Designing a nanobody against the mRNA interferase YafO

Target, YafO from Gammaproteobacteria: MGVSVTVHKDVEFHEVAIVYAKLLEHWKRTALLPSVFGRDGQWEHNSRTLDSNIYKLHIRMPDEIPWEKYKPQIDRYSDNYLVYVQHWMDSKSFQVISIMSPKAHELAKTSFLTELERRAEEFHSI

Starting nanobody: QVQLQESGGGLVQPGGSLRLSCAASGTKKIIVKMGWYRQAPGKERELVASIFMERLTKYAESVEGRFTISRDNVKNTLYLQMNSLKPEDTAMYYCRDMDSGSWGQGTQVTVSS

Folding the sequences together gives this model.
Amino acid sequence: MGVSVTVHKDVEFHEVAIVYAKLLEHWKRTALLPSVFGRDGQWEHNSRTLDSNIYKLHIRMPDEIPWEKYKPQIDRYSDNYLVYVQHWMDSKSFQVISIMSPKAHELAKTSFLTELERRAEEFHSI
Amino acid sequence: QVQLQESGGGLVQPGGSLRLSCAASGTKKIIVKMGWYRQAPGKERELVASIFMERLTKYAESVEGRFTISRDNVKNTLYLQMNSLKPEDTAMYYCRDMDSGSWGQGTQVTVSS
Repeated sequence: MGVSVTVHKDVEFHEVAIVYAKLLEHWKRTALLPSVFGRDGQWEHNSRTLDSNIYKLHIRMPDEIPWEKYKPQIDRYSDNYLVYVQHWMDSKSFQVISIMSPKAHELAKTSFLTELERRAEEFHSI
Repeated sequence: QVQLQESGGGLVQPGGSLRLSCAASGTKKIIVKMGWYRQAPGKERELVASIFMERLTKYAESVEGRFTISRDNVKNTLYLQMNSLKPEDTAMYYCRDMDSGSWGQGTQVTVSS
């Protein structure tokens, strides 16, 4: 299948990021949604993160209760994000660049999005 | 439906070891979080150890350093290596799929001189 997911060297919660990268790889390869993955989207009103192909995935952290299997993905909201990038030239290549937890919404209102753009650019330059 | 079947319980002397196994079946999804619980007579069921995927582990303080949880995602099997067993470890041990909340039927561990 060719799906590859790596982890950025500066990622927060590094051990969690390693595990969630494996879950992301499995999800992209099989379409089987992990119980800790929720709503997947982008910062629709931020052109720089959109141009960098950055996605924000609502997640439950390992110490939180996972979503019930019957809850639709689009309805699975949380205040923790797994932030990942799809490579601009290789649509099957992804990188986890951040875990924003807790209070991901508040952190997203800061200059931290500029740091995400920096990490994404490093991945795109490979 | 996830089905869980425990094995490996038994009678052991203090200081001895046992290895519990739990075979999970009935799903094609990765079970993200699994755990071992135990219940002694007259007590509430308590978490002994949990594992997220095959890597992120957590232990009750009373068993840390003595018990090791692990899993094999290929065989879909959860393990608990129990070393340096004490009489207070005597309990019925249950495997749990912590994603769905499903329980196994339990396996008895008795530590007695």

The site on YafO combined a helical face (Glu15, Val16, Val19, Tyr20, Lys22, Leu23, His26) with loop residues (Leu32, Leu33, Ser35, Val36, Pro62, Pro66). Numbering is sequential along each chain, not by an antibody scheme.

All structures and binding effects here came from computation, not measurement. Each round changed the best nanobody so far, called the parent sequence.

Round 1. Tyrosine in place of Phe52 came with phenylalanine in place of Leu56, both in CDR2. Phe52 had rested against target Val19, Tyr20, Leu23, Val36 and Pro62, and Leu56 against target Glu15, Val16, Val19 and Pro62. Next to the parent sequence, the variant was predicted to bind worse. No reliable pose emerged, but the added hydroxyl or bulk may have crowded this hydrophobic patch.

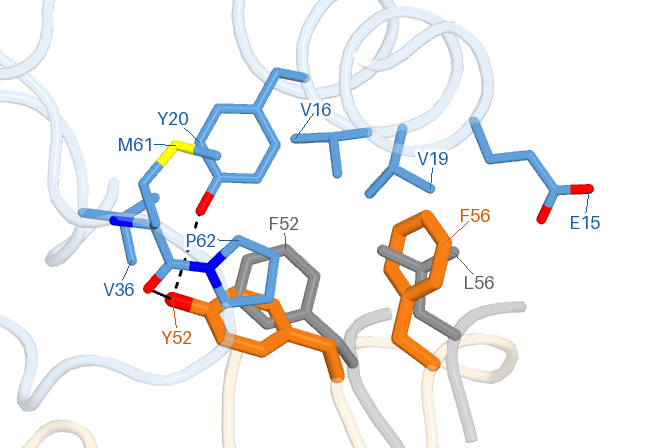
Tyrosine at 52 and phenylalanine at 56 near target Val19, Tyr20 and Pro62, with old side chains gray, new ones orange and target residues blue. Each close-up shows one of several predicted models, with close polar atoms joined by dashes; the discussion ignores those that don't recur across predictions.

Round 2. Valine in place of Lys29, in CDR1, accompanied isoleucine in place of Leu56. Lys29 had hydrogen-bonded to the backbone of target Leu33, while Leu56 lay between the target's helix and Pro62. The predicted outcome for engagement of the target was a loss. The binding geometry was uncertain, and either the missing lysine amine or the different branching at 56 could have been responsible.

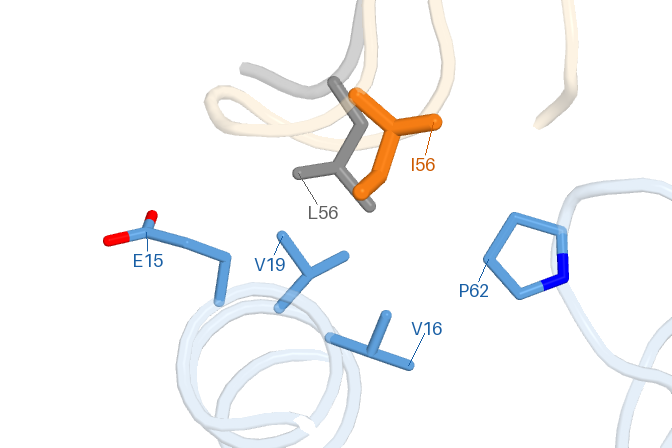
Isoleucine at 56, overlaid on the parent's pose, with target Glu15, Val16, Val19 and Pro62.

Round 3. The change was alanine in place of Arg55, in CDR2. The arginine had formed a salt bridge with target Glu15 and touched Ile18 and Val19, close to the like charge of target Lys22. Relative to the parent sequence, computed binding deteriorated. No dependable pose was found. In this sequence, the arginine's contacts apparently outweighed the repulsion.

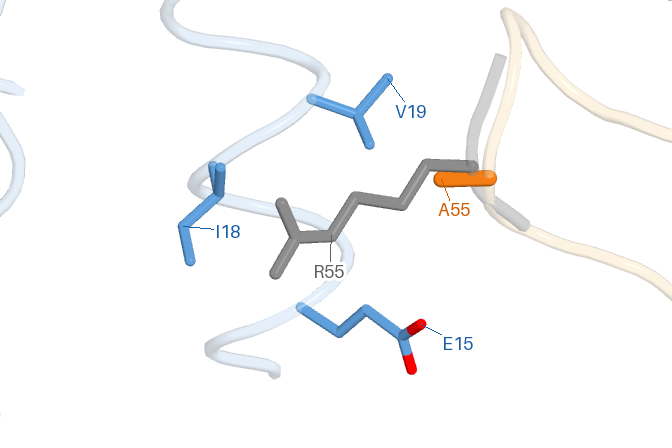
Alanine at 55 with target Glu15, Ile18 and Val19.

Round 4. Valine went in place of Phe52, whose ring had reached from target Val19, Tyr20 and Leu23 across to Val36 and Pro62. This binder was expected to engage the target less tightly than the parent sequence did. It could not be placed with confidence, but valine was probably too short to span helix and loops.

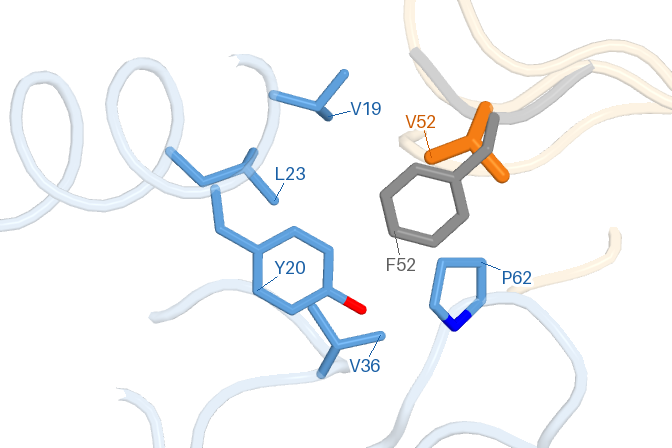
Valine at 52, overlaid on the parent's pose, with target Val19, Tyr20, Leu23, Val36 and Pro62.

Round 5. Threonine in place of Val32, in CDR1, was paired with glutamate in place of Arg55. Val32 had touched target Leu23 and Val36, and Arg55 had paired with target Glu15. With these changes, the design likely ranked below the parent sequence in predicted binding. Its contacts were unresolved. A hydroxyl against nonpolar residues and an acid facing Glu15 were both plausible costs.

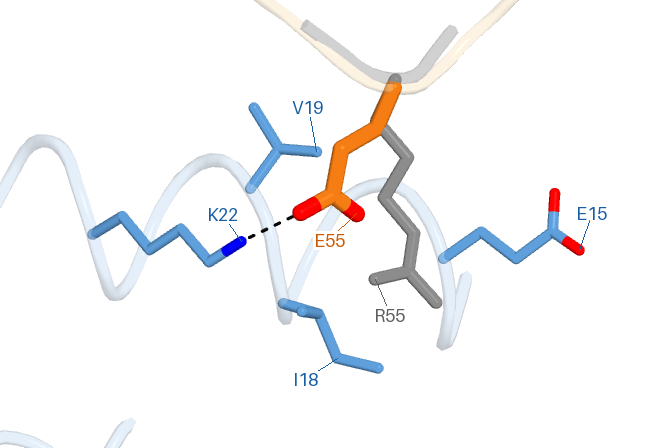
Glutamate at 55 with target Glu15, Ile18, Val19 and Lys22.

Round 6. Histidine was tried in place of Leu56, which had contacted target Glu15, Val16, Val19 and Pro62. Next to the parent sequence, the variant bound worse in the prediction. No trustworthy pose resulted, though a flat, polar ring presumably suited this mostly nonpolar surface less than leucine did.

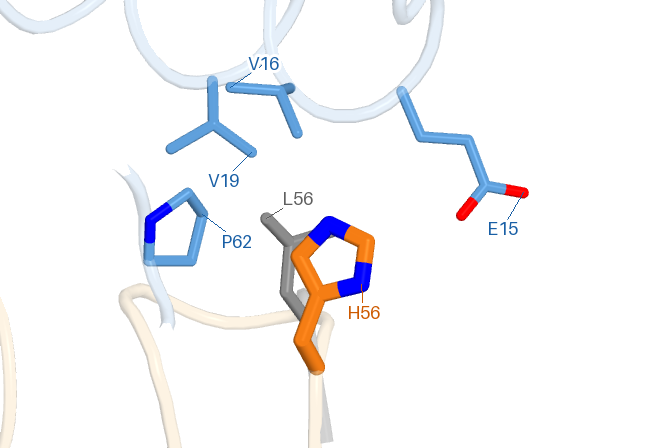
Histidine at 56 with target Glu15, Val16, Val19 and Pro62.

Round 7. Serine went in place of Asp99, the CDR3 residue that had hydrogen-bonded to target Ser35. The computed outcome was a loss of engagement. The new arrangement was uncertain, but a short, neutral serine may have been a poorer partner for the target's hydroxyl than a carboxylate.

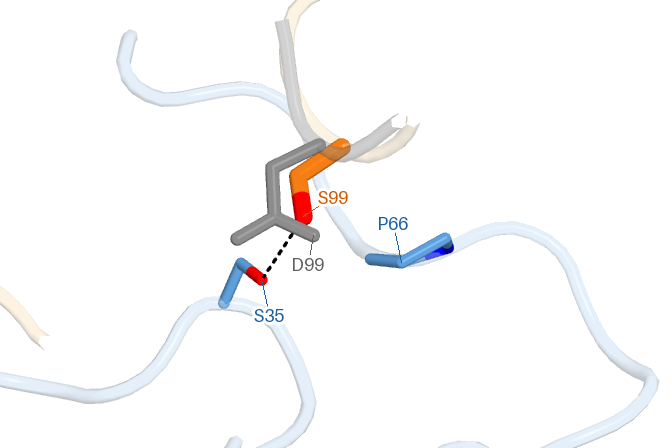
Serine at 99 with target Ser35 and Pro66.

Round 8. Glutamine in place of Val32 came with histidine in place of Asp99. The valine had leaned on target Leu23 and Val36, and the aspartate had bonded to target Ser35. Relative to the parent sequence, still the starting design, modelled binding deteriorated. There was no convincing pose, and the cost could have come from polarity at 32, the missing acid at 99, or both.

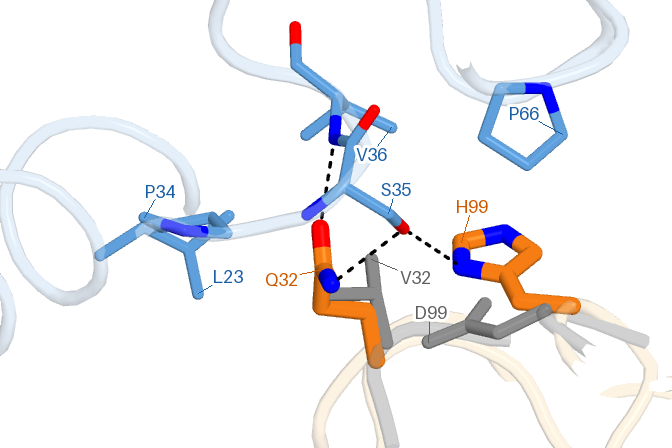
Glutamine at 32 and histidine at 99 with target Leu23, Ser35, Val36 and Pro66.

Round 9. Aspartate in place of Glu54, in CDR2, accompanied glutamate in place of Asp99. The old residues had made a salt bridge to target Lys22 and a hydrogen bond to target Ser35, respectively. The binder bearing both was predicted to engage more tightly than the parent sequence, and became the new parent. Both interactions survived, although binder Val32 lost touch with target Val36 and binder Lys33 lost its hydrogen bond to the backbone of target Pro62. The new lengths may have positioned the acids better, but the contacts did not explain the gain.

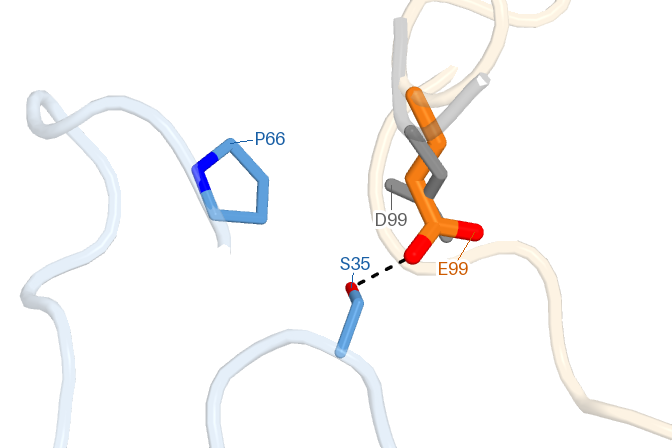
Glutamate at 99 with target Ser35 and Pro66.

Round 10. Asparagine went in place of Asp54, and serine in place of Leu56. Asp54 had paired with target Lys22, while Leu56 had touched target Glu15, Val16 and Pro62. With these changes, the design likely ranked far below the parent sequence in computed binding. No pose was reliable. Removing a charge and a hydrophobic side chain together probably weakened two anchors, in unknown proportions.

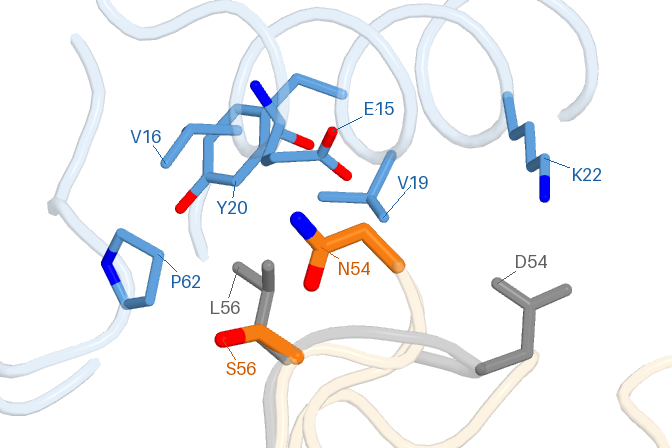
Asparagine at 54 and serine at 56, overlaid on the parent's pose, with target Glu15, Val16, Lys22 and Pro62.

Round 11. The change was valine in place of Met53, a CDR2 residue lying against target Val19 and Leu23. Next to the parent sequence, the variant was predicted to bind better, and it was carried forward. Valine kept both contacts, and binder Val32 regained target Val36. A compact, less flexible side chain may have let the surfaces settle closer together.

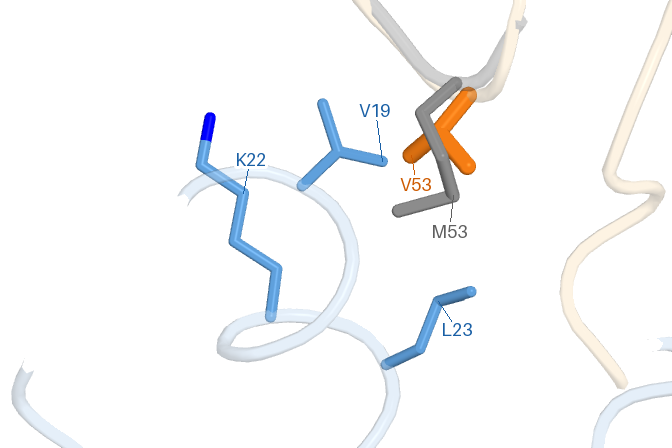
Valine at 53 with target Val19, Lys22 and Leu23.

Round 12. Methionine in place of Val53 and glutamate in place of Asp54 restored two starting residues. Val53 had touched target Val19 and Leu23, and Asp54 had both pressed against and paired with target Lys22. The predicted outcome for engagement was a large loss. Methionine kept the hydrophobic contacts and glutamate the salt bridge, but the packing against Lys22 disappeared, as did that of binder Val32 against target Val36. Shorter side chains seemed to fit better, though neither change was isolated here.

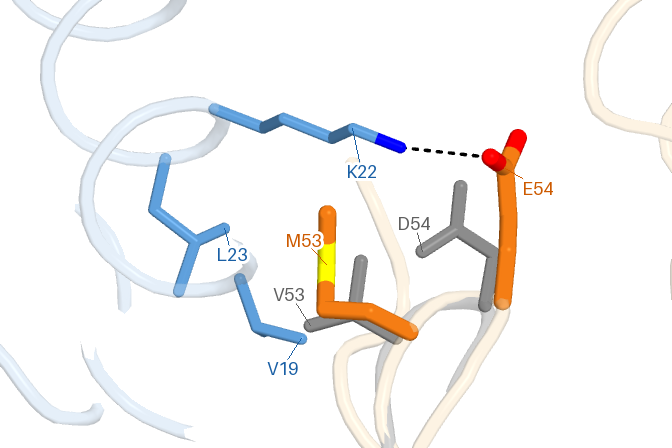
Methionine at 53 and glutamate at 54 with target Val19, Lys22 and Leu23.

Round 13. Tyrosine in place of Lys29 came with alanine in place of Arg55. By now Lys29 only grazed target His26, Leu32, Leu33 and Ser35, while Arg55 still paired with target Glu15 and touched Ile18 and Val19, near Lys22. Relative to the parent sequence, computed binding improved, and both changes were kept. Tyr29 lay against target Leu32, Ala55 just brushed target Val19, and binder Glu99 lost its packing against target Ser35 but kept the hydrogen bond. Since alanine alone had fared worse in round 3, the tyrosine may have supplied the gain, although the intervening changes could also have made the arginine dispensable.

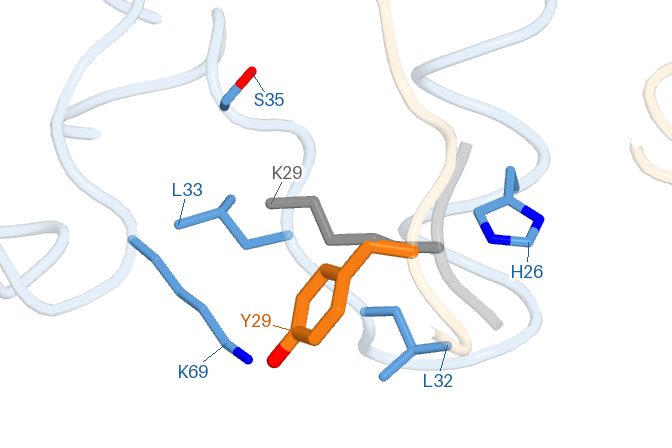
Tyrosine at 29 with target His26, Leu32, Leu33 and Ser35.

Round 14. Threonine went in place of Val32, and leucine in place of Asp54. The old residues had touched target Val36 and paired with target Lys22, respectively. This binder was expected to engage far less tightly than the parent sequence did. Its pose remained uncertain. Leucine could not form the salt bridge, a likely cost, and threonine's hydroxyl may have added another.

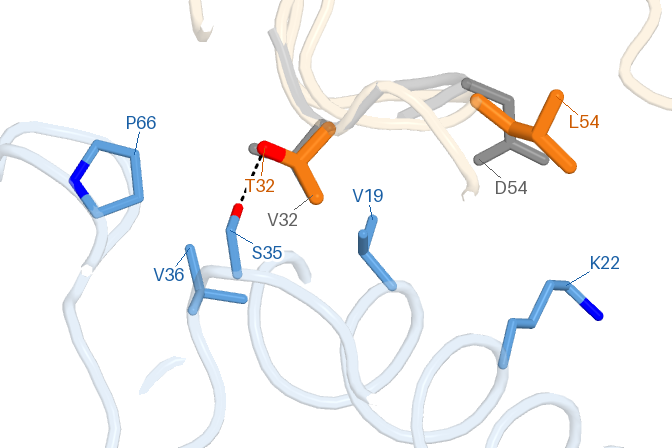
Threonine at 32 and leucine at 54 with target Val19, Lys22, Ser35 and Val36.

Round 15. Tyrosine was put in place of both Asp54, the partner of target Lys22, and Ala55, which scarcely reached target Val19. With these changes, the design likely ranked far below the parent sequence in predicted binding. Tyr54 rested on Lys22 without a salt bridge, Tyr55 covered target Ile18 and Val19, and binder Leu56 lost target Pro62. The added aromatic surface apparently did not repay the lost interactions.

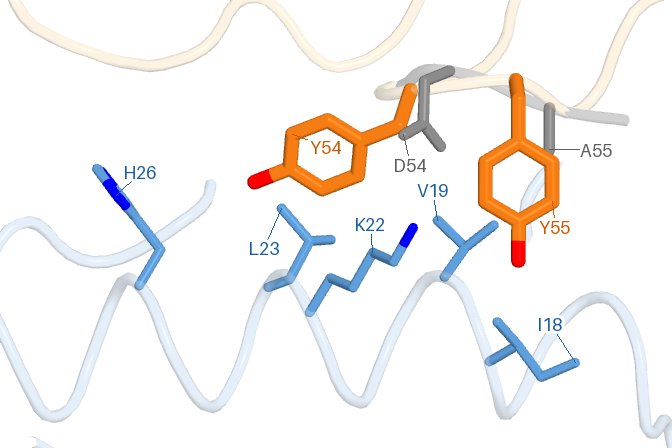
Tyrosines at 54 and 55 with target Ile18, Val19 and Lys22.

Round 16. Glutamine went in place of Asp54, which had formed the salt bridge with target Lys22. Next to the parent sequence, the variant was predicted to bind far worse. Glutamine made only glancing contact with the lysine. This single change suggested that a longer, neutral amide could not stand in for the short acid.

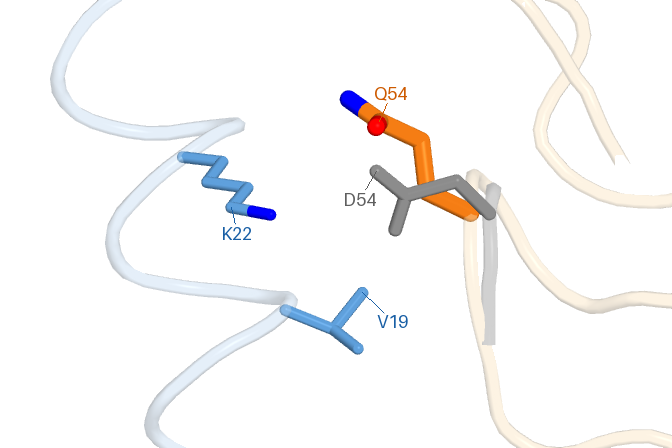
Glutamine at 54 with target Val19 and Lys22.

The best design came from round 13 and was predicted to bind far better than the start, with a confidently modelled interface. It carried Tyr29, Val53, Asp54, Ala55 and Glu99.

Final nanobody: QVQLQESGGGLVQPGGSLRLSCAASGTKYIIVKMGWYRQAPGKERELVASIFVDALTKYAESVEGRFTISRDNVKNTLYLQMNSLKPEDTAMYYCRDMESGSWGQGTQVTVSS

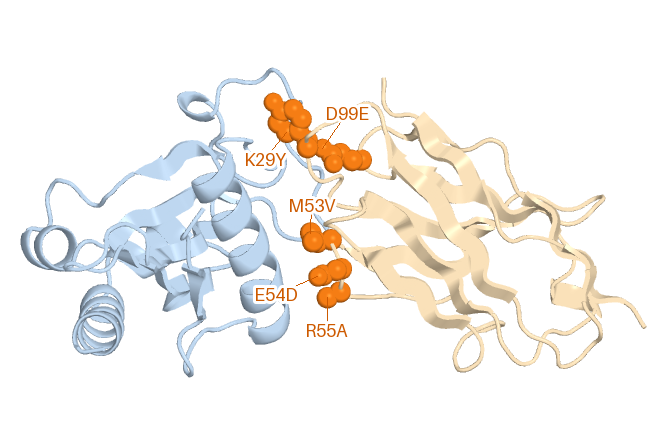
The final complex, with the target pale blue, the binder pale orange and side chains that differ from the start as orange spheres.

Overall, the predictions favored a hydrophobic core built on CDR2: an aromatic Phe52 spanning target Val19, Tyr20, Val36 and Pro62, a compact Val53 on target Val19 and Leu23, and Leu56 between the target's helix and Pro62. CDR1 extended this surface, with Tyr29 on target Leu32, the unvaried Ile30 on target Leu23 and His26, and Val32 on target Val36. Two acids completed it, a short one at 54 for target Lys22 and one at 99 for target Ser35.

The predictions disfavored neutral residues at 54, serine at 99, a small side chain at 52 and histidine at 56. Other replacements at 52 and 56, and polar residues at 32, also fared poorly, though only paired changes tested them. Giving up the arginine at 55 was favored only alongside Tyr29 in the later sequence.